The target, inner membrane lipoprotein SadB: MHKNGKFIPLLALGFTFFLSGCDYFADKHLVEEMKEQQKEQETKINLLEKQQKEQEAKINLLEKQQATIINTTKKVTEVVGRVERKQRLFDYTELDPSQTHYFIINNGNIGLAGRILSIEPIDNGSVIHLDLVNLLSIPVSNLAFNMTWGTKKPSEAKDLPRWKQLLLNTKMDSTIELLPGAWTNVTLTLKGVSPNNLKYLKIGIDMENVIFDSIQPINDTKKKPKK

The starting design, a 92-residue minibinder: DLIIDSARAIDKDGNLIIAQAQEILHGDRKYLVPSIARIEPDGKVLVLPPRYYERGVRSADVRIEDDYVEITVEFADGTKSTRRYDFDLKLL

The predicted pose of the binder on its target:
């Protein structure tokens, strides 16, 4: 653009060329300048197109990464939900006997349901009269009751260790048979805690007589087309 | 014996619906046994007859919706089976 210092003479010369018919030199010089500007514009256009393609590639990559994150988060949430459900199924039933009417007993294999009928005092303890119902289609027997009981569970985490040390526990075997869909009376003796103080019960039931051979197969090959 | 999945819900009539998919080892093979029970407020209980899938199972999903139980099983070969039961425990 130091060529611009010659622009004023070029304007005077250019005006003379148009009027005198000496357009060849003016036209050739102007054409060369126009070619250089055109090349500069082409270079800028090519740079902008490259930048646009790079931005488009970055956007596409970010969209793929976002989709991956969303899918991974969905899968993790699903797995966490399954783990939480499974943990609840493997936990012993925990309840406040004074506030609970119906409860579910889970021990990983077979669900039983229970209901508390009464809590009675005995010398140095409590007796719980309850019903159990067998939720299976087959009878079960040879039950083993694993019980932990005590006073009300503290709400503050700092009090839990001392409270846990004061809990009582026992195992009780029973020869009762639980018929499918029928309520059966069970009596639990919980020594050391009076009915007024019995505010925590953790109960688990192990069962030994699950009969697999009476179970019928699912015929799912004929039902695939109906999906 | 492993619970693969489970669900619990109270239906609109106050019944407790419990559904689970249990994996049972018998011999050298693992079988999936779904179970569904309905416990009514008055203490009446309905129990689904136990049945098992003969094919090897990779995973199971148990869901209770507003008016049905859905049990989806994915087999080792990647195929799936879905069964739905109403709250009278009838196959839909």
């Amino acid at each position: 653009m130091h060529k611009n210092g010659k622009f004023i003479p070029l304007l005077a010369l250019g005006f003379t060329f148009f009027l005198s018919g000496c357009d060849y030199f003016a036209d050739k010089h102007l054409v060369e300048e126009m070619k250089e500007q055109q090349k500069e514009q082409e270079t800028k256009i090519n740079l902008l197109e490259k930048q646009q393609k790079e931005q488009e590639a970055k956007i596409n990559l970010l969209e793929k990464q976002q989709a991956t994150i969303i899918n991974t988060t969905k899968k993790v949430t699903e797995v966490v939900g399954r783990v939480e459900r499974k943990q609840r199924l493997f936990d012993y039933t925990e309840l406040d006997p004074s506030q609970t009417h119906y409860f579910i007993i889970n021990n990983g294999n077979i669900g039983l349901a229970g209901r508390i009928l009464s809590i009675e005092p005995i010398d140095n303890g409590s007796v719980i009269h309850l019903d159990l119902v067998n939720l299976l289609s087959i009878p079960v027997s040879n039950l083993a009751f694993n019980m932990t009981w005590g006073t009300k569970k503290p709400s503050e985490a700092k009090d839990l260790p001392r409270w846990k040390q004061l809990l009582l526990n026992t195992k009780m075997d029973s020869t009762i048979e639980l018929l499918p869909g029928a309520w059966t009376n069970v009596t639990l003796t919980l020594k050391g805690v009076s009915p007024n103080n019995l505010k925590y019960l953790k109960i688990g039931i192990d069962m030994e007589n699950v009969i697999f051979d009476s179970i019928q197969p699912i015929n799912d090959t004929k039902k695939k087309p109906k999906k | 014996d492993l619970i693969i999945d489970s669900a619990r819900a109270i239906d609109k009539d106050g019944n407790l619906i419990i559904a689970q998919a249990q994996e049972i080892l018998h011999g050298d093979r693992k079988y999936l046994v779904p179970s569904i029970a309905r416990i009514e407020p008055d203490g009446k209980v309905l129990v689904l007859p136990p049945r098992y899938y003969e094919r090897g199972v990779r995973s199971a999903d148990v869901r209770i919706e507003d008016d049905y139980v859905e049990i989806t099983v994915e087999f080792a070969d990647g195929t799936k089976s879905t069964r739905r039961y109403d709250f009278d425990l009838k196959l839909l």

The site on SadB was mostly loops, including the stretches around N109, L135 to S137, and F212 to I218, with strand residues V133, G181 and W183 alongside. The binder met it with several strands and the loop from L48 to E54. All structures and shifts in binding described here came from computation, not experiment. Each round was compared with the baseline, the best design up to that point.

Round 1 combined R8L and L25P. R8, on binder strand 1, only grazed target I104, and L25, on strand 2, had no lasting target contact. Following these mutations, the complex was predicted to be more stable, and both entered the baseline. The binder shifted, bringing L8 against target T77 and V80 and S35 against target L136, while P25 stayed off the interface. Either mutation could have been responsible.

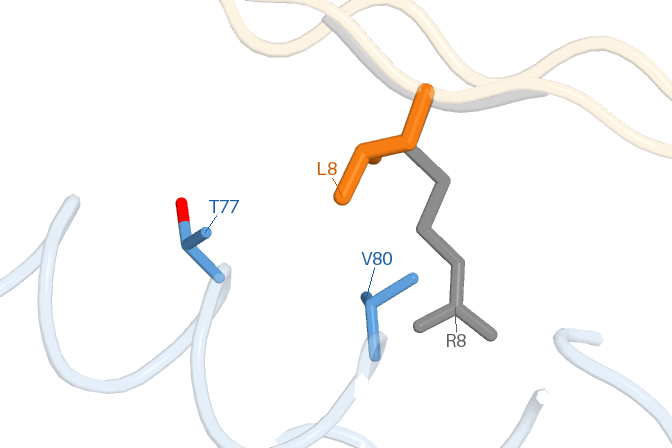
R8L near target T77 and V80, with the old binder laid onto the new pose, the old side chain gray, the new one orange and target residues blue. The close-ups each come from a single predicted structure, whose polar contacts are dashed; the text goes by what most predictions agree on, which may be fewer bonds.

Round 2 made I18F on strand 2, where the isoleucine lay against target I110. With this mutation adopted, the target was expected to be held far more tightly, and it joined the baseline. The binder moved, and F18 settled against target G111, L135 and L136. The larger ring probably covered this nonpolar patch more fully than isoleucine could.

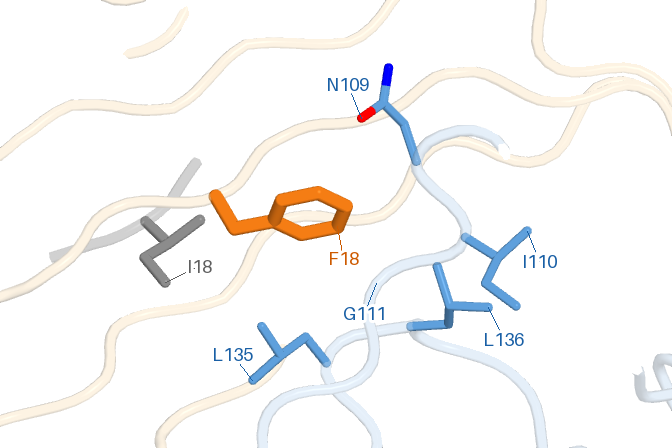
I18F with target I110, G111, L135 and L136.

Round 3 paired F18K with Y52S. F18 covered target G111, L135 and L136, while loop residue Y52 lay along target I215, Q216 and P217 and made backbone-to-backbone hydrogen bonds with Q216 and I218. The model said the pair weakened the interface, so it was dropped. K18 kept target L135, formed a salt bridge with E84 and bonded to the I110 backbone. S52 retained only the backbone bonds. The new polar contacts apparently did not repay the lost packing, though the cost could not be divided between the mutations.

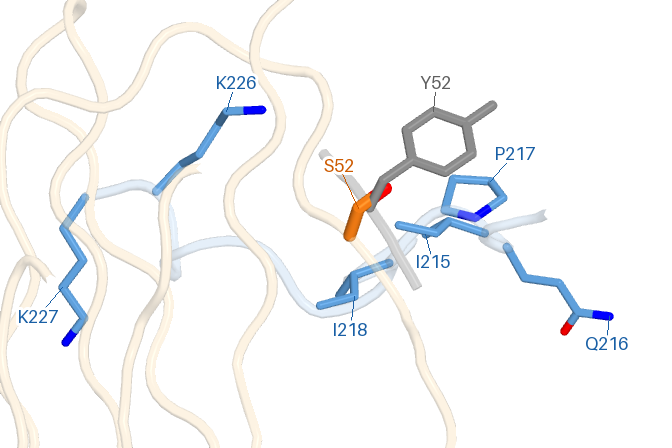
Y52S with target I215, Q216, P217 and I218.

Round 4 tested P50D, at a loop proline resting on target S137 and I215. The computed annotation was affinity-reducing, and proline stayed. In a shifted pose, D50 only brushed target S137, and binder P34 and R51 lost target I218. Proline may have supplied both a nonpolar surface and a restrained loop shape.

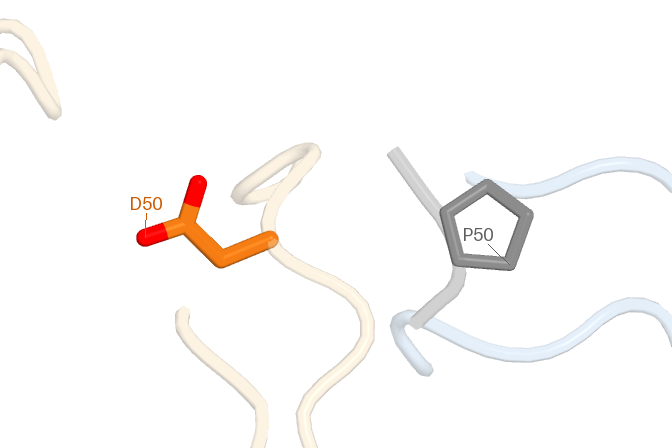
P50D, with the old binder laid onto the new pose and no target residue near enough to draw.

Round 5 combined Q20Y and S35I. Q20, on strand 2, touched target I110, while S35, on strand 3, touched target L136 and hydrogen-bonded to the S137 backbone. Following the pair, the modelled complex was far less stable, and neither was kept. Y20 contacted target G111 and bonded to its backbone, while I35 kept target L136 but lost the hydrogen bond. The added bulk may have displaced the binder, whose I24 and I39 also lost contacts.

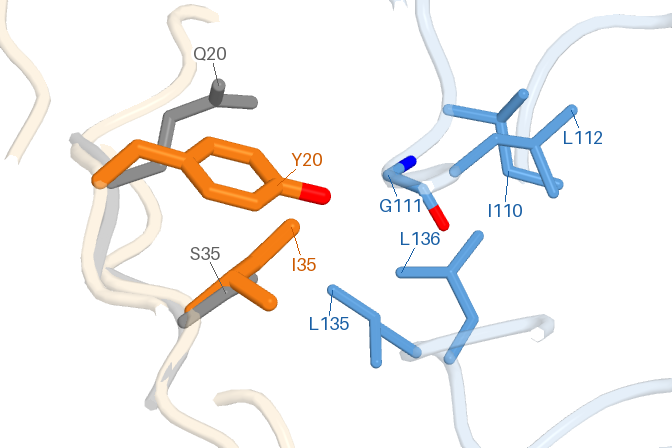
Q20Y and S35I near target I110, G111 and L136, with the old binder laid onto the new pose.

Round 6 tried F18Q, replacing the ring that met target G111, L135 and L136. Were it adopted, the target was predicted to be held more weakly, so F18 remained. Of those partners, Q18 reached only L135. Together with the isoleucine and lysine variants, this suggested that the patch preferred a broad hydrophobic side chain.

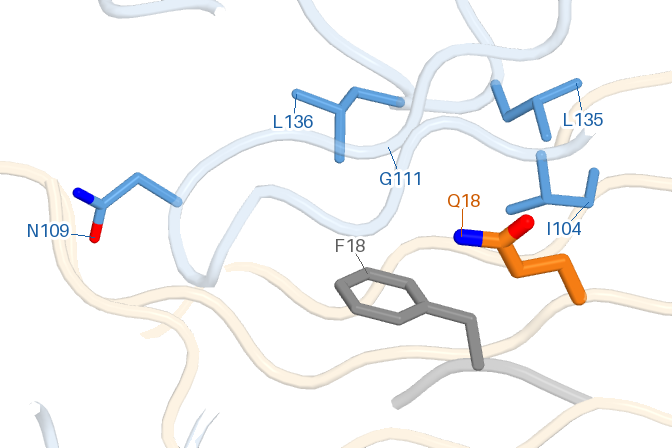
F18Q with target G111, L135 and L136.

Round 7 paired H26I with R51I. H26, on strand 2, contacted target I211, and loop residue R51 contacted target I218. According to the model, the interface was about as strong as before, and the baseline stood. I26 had no lasting contact, while I51 still met target I218, suggesting that this contact needed no positive charge.

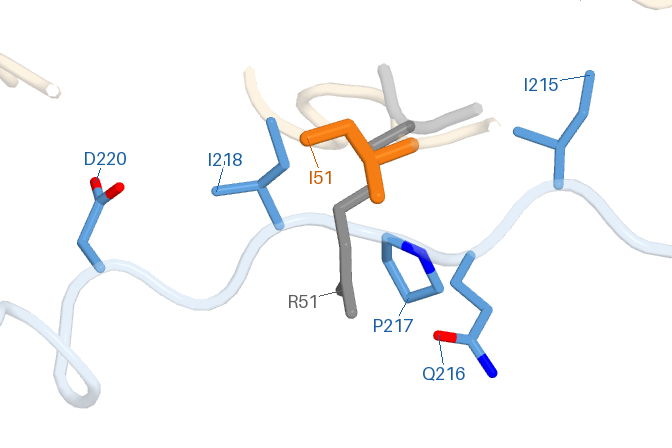
R51I with target Q216, I218 and D220.

Round 8 made Y53I, at a loop tyrosine leaning on target I218. The prediction marked it as roughly affinity-neutral, and it was not carried forward. I53 only skimmed target I218 and D220, and binder P50 lost target I215. The ring at position 53 therefore seemed to contribute little.

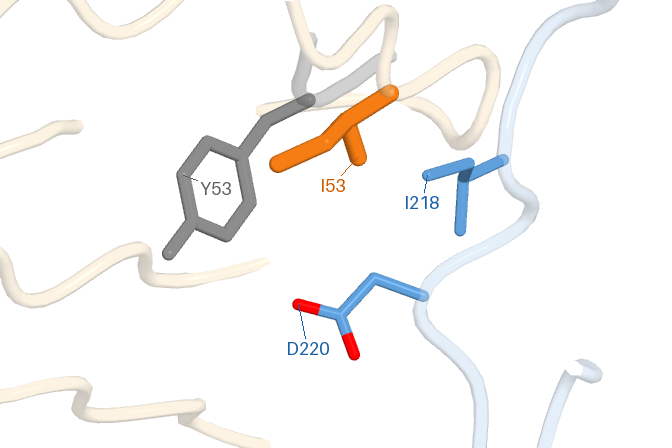
Y53I with target I218 and D220.

Round 9 combined I3V and Y52W. I3, on strand 1, touched target G108 and I110, and Y52 ran along target I215 to I218. Following these mutations, the complex was computed to be far less stable, and both were discarded. Neither new residue kept a lasting contact, and the binder moved so that its K30 paired with the target I218 backbone. Tryptophan may have been too bulky, but the shorter V3 could also have contributed.

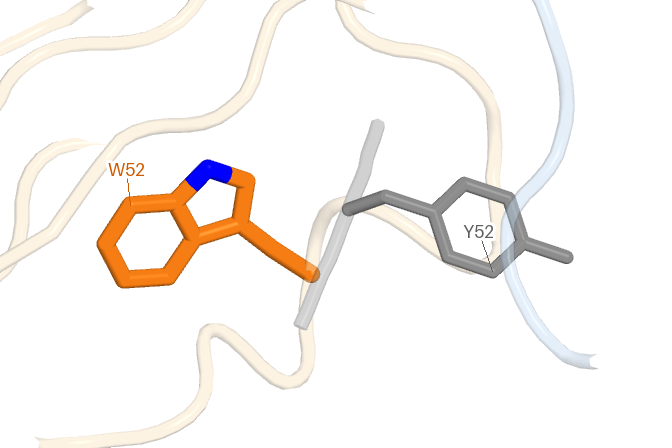
Y52W, with the old binder laid onto the new pose and no target residue near enough to draw.

Round 10 paired I24N with Y53T. I24, on strand 2, sat against target I138 and N209, and Y53 against target I218. With the pair in place, a weaker hold on the target was expected, so the baseline was retained. N24 barely reached target I138, and T53 barely reached target I218. Since Y53I had been tolerated, lost hydrophobic contact at position 24 was the likelier cause, although it was not tested alone.

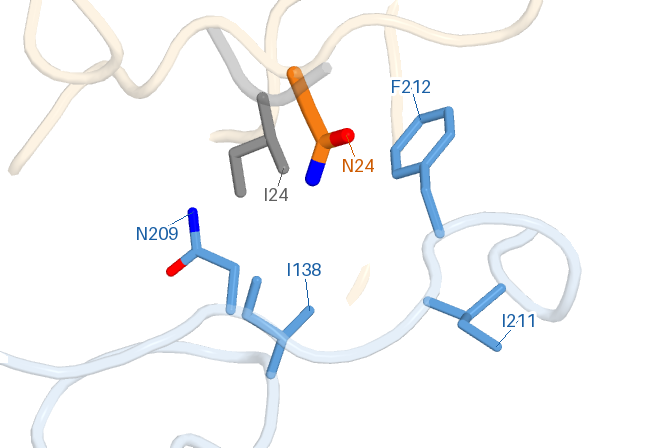
I24N with target I138, N209, I211 and F212.

Round 11 tested I39L on strand 3, where isoleucine touched target L135. The model said it strengthened the interface, and it became part of the baseline. L39 lay against target Y102, which also gained hydrogen bonds from the backbones of binder P41 and G43. Elsewhere, binder D1 bonded to the target N209 backbone. Leucine is the same size as isoleucine but branches farther from the backbone, a shape that probably fitted better beside Y102.

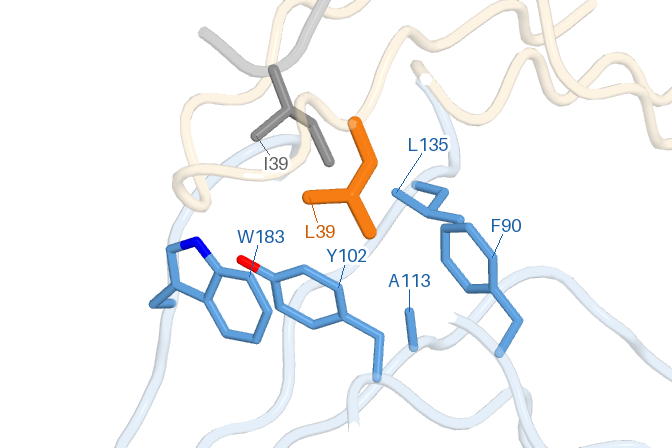
I39L with target F90, Y102, L135 and W183.

Round 12 made Y52V, removing the ring that lay along target I215, Q216 and P217. Its computed annotation was about affinity-neutral, and tyrosine stayed. V52 kept contact with target I215 and the backbone bonds to Q216 and I218, while binder H26 gained a hydrogen bond to target D213. Backbone pairing plus some nonpolar contact appeared sufficient here.

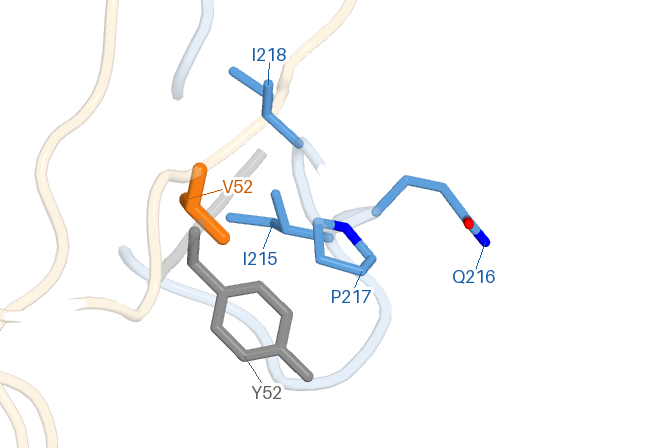
Y52V with target I215, Q216, P217 and I218.

Round 13 tried D11H, at a strand 1 position with no lasting target contact. Following the mutation, the predicted complex was about equally stable, and the baseline did not change. H11 also stayed clear of the target, which probably explained why removing the charge mattered little.

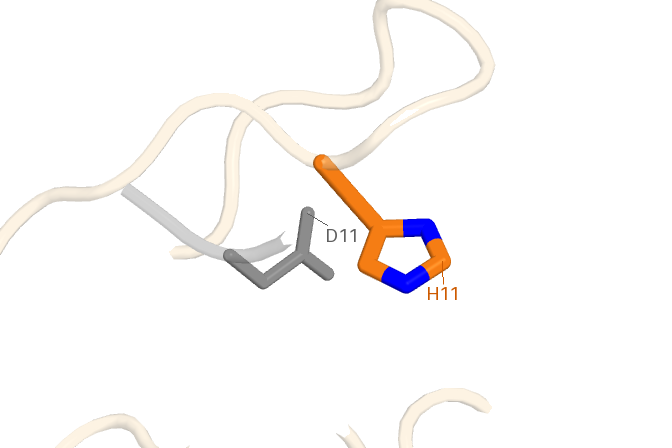
D11H, with no target residue near enough to draw.

Round 14 made L39M, at the leucine resting on target Y102. Were it adopted, the target was expected to be held far more weakly, so L39 was kept. M39 met target W183 instead, and the binder shifted, separating its I3, F18 and I24 from target N109, I110 and N209, respectively. All three residues tried at position 39 were hydrophobic, so shape seemed to decide the fit.

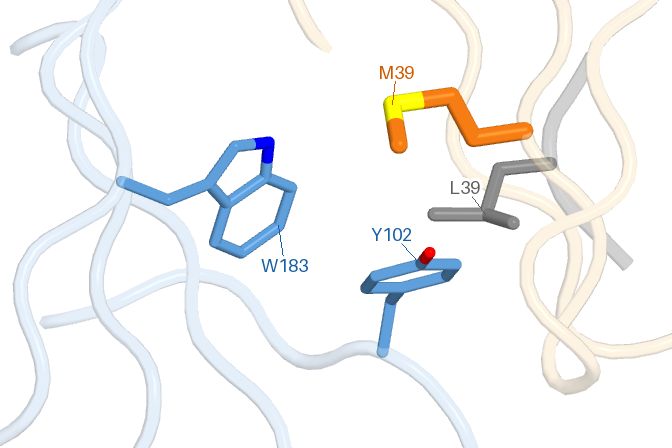
L39M near target Y102 and W183, with the old binder laid onto the new pose.

Round 15 tested Y52K, at the tyrosine paired with the target's I215 to I218 stretch. The model indicated a greatly weakened interface, and the mutation was dropped. The variant could not be placed reliably on the target, so no contacts were available to explain the result. A charged side chain may have been poorly suited to a surface that accepted tyrosine and valine.

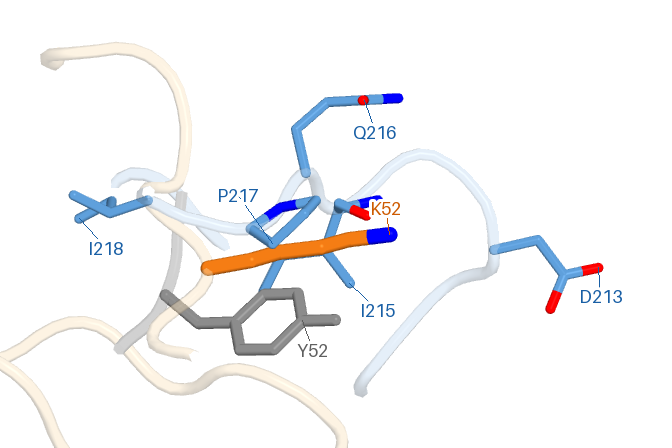
Y52K near target I215 to I218, with the variant laid onto the earlier design's pose.

Round 16 combined G43I and P50T. The backbone of G43, on strand 4, hydrogen-bonded to target Y102 and W183, and P50 rested on target S137 and I215. The pair was annotated as strongly affinity-reducing in the prediction and was not kept. In a shifted pose, I43 touched target Y102, V133 and W183 without the hydrogen bonds, and T50 only grazed target S214 and I215. Replacing glycine or proline can alter backbone shape, and either might have done so here.

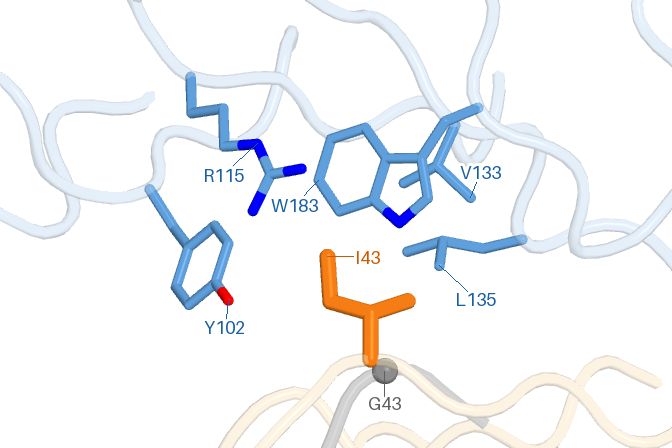
G43I with target Y102, V133 and W183.

Round 17 paired S35A with V47L. S35 touched target L136 and bonded to the S137 backbone, while V47, on strand 4, met target P180 and G181. Following the pair, the complex was modelled as less stable, and the baseline stood. The binder moved, with A35 keeping target L136 but losing the hydrogen bond, and L47 additionally reaching target L135. The missing hydroxyl was a plausible cause, as it was also absent in round 5, but neither round isolated it.

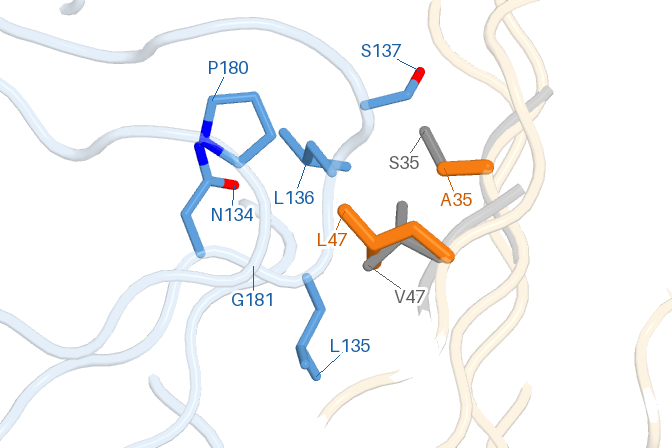
V47L and S35A near target L135, L136, S137, P180 and G181, with the old binder laid onto the new pose.

Round 18 made Q22E on strand 2, where glutamine lightly touched target L136 and N209. With this mutation, the target was predicted to be held about as tightly, and it was not adopted. E22 hydrogen-bonded to target N209, but binder D1 lost that residue and binder I3 lost target N109. The gain and the losses may have cancelled.

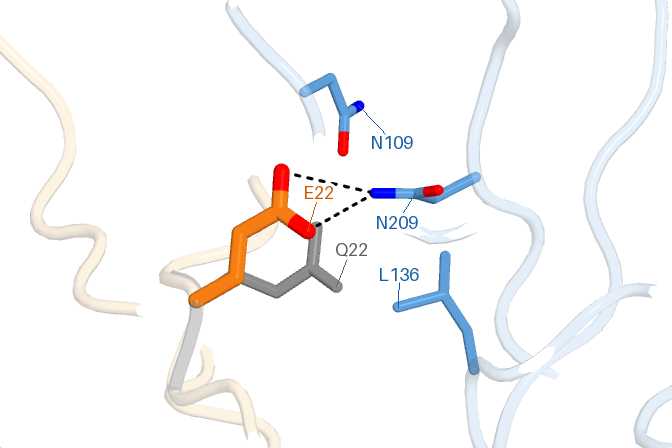
Q22E with target N109, L136 and N209.

The best design overall was the baseline from round 11, carrying R8L, I18F, L25P and I39L. It was predicted to bind far better than the start, with a confidently modelled interface.

Its sequence: DLIIDSALAIDKDGNLIFAQAQEIPHGDRKYLVPSIARLEPDGKVLVLPPRYYERGVRSADVRIEDDYVEITVEFADGTKSTRRYDFDLKLL

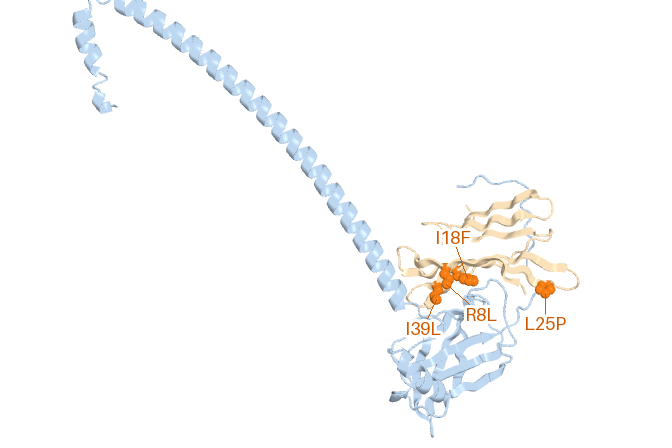
The whole final complex, with the target pale blue, the binder pale orange and the side chains that differ from the start as orange spheres.

Against SadB, the predictions favored well-shaped hydrophobic side chains on the binder's strands. The clearest preferences were phenylalanine at 18, over target I110, G111, L135 and L136, and leucine at 39, against target Y102. Paired mutations gave less certain support for isoleucine at 24 beside target I138, serine at 35 bonding to the target S137 backbone, and glycine at 43 beside target Y102 and W183. Binder L8 and P25 were favored together, although neither was among the final interface contacts.

In the binder's loop, the predictions favored proline at 50 and either tyrosine or valine at 52, with its backbone paired to target Q216 and I218. Binder positions 11, 22, 26, 51 and 53 each tolerated a substitution. The mutations to avoid were polar residues at 18, methionine at 39, aspartate at 50, and lysine or possibly tryptophan at 52. New hydrogen bonds or a salt bridge brought no predicted gain when the packing at position 18 was given up.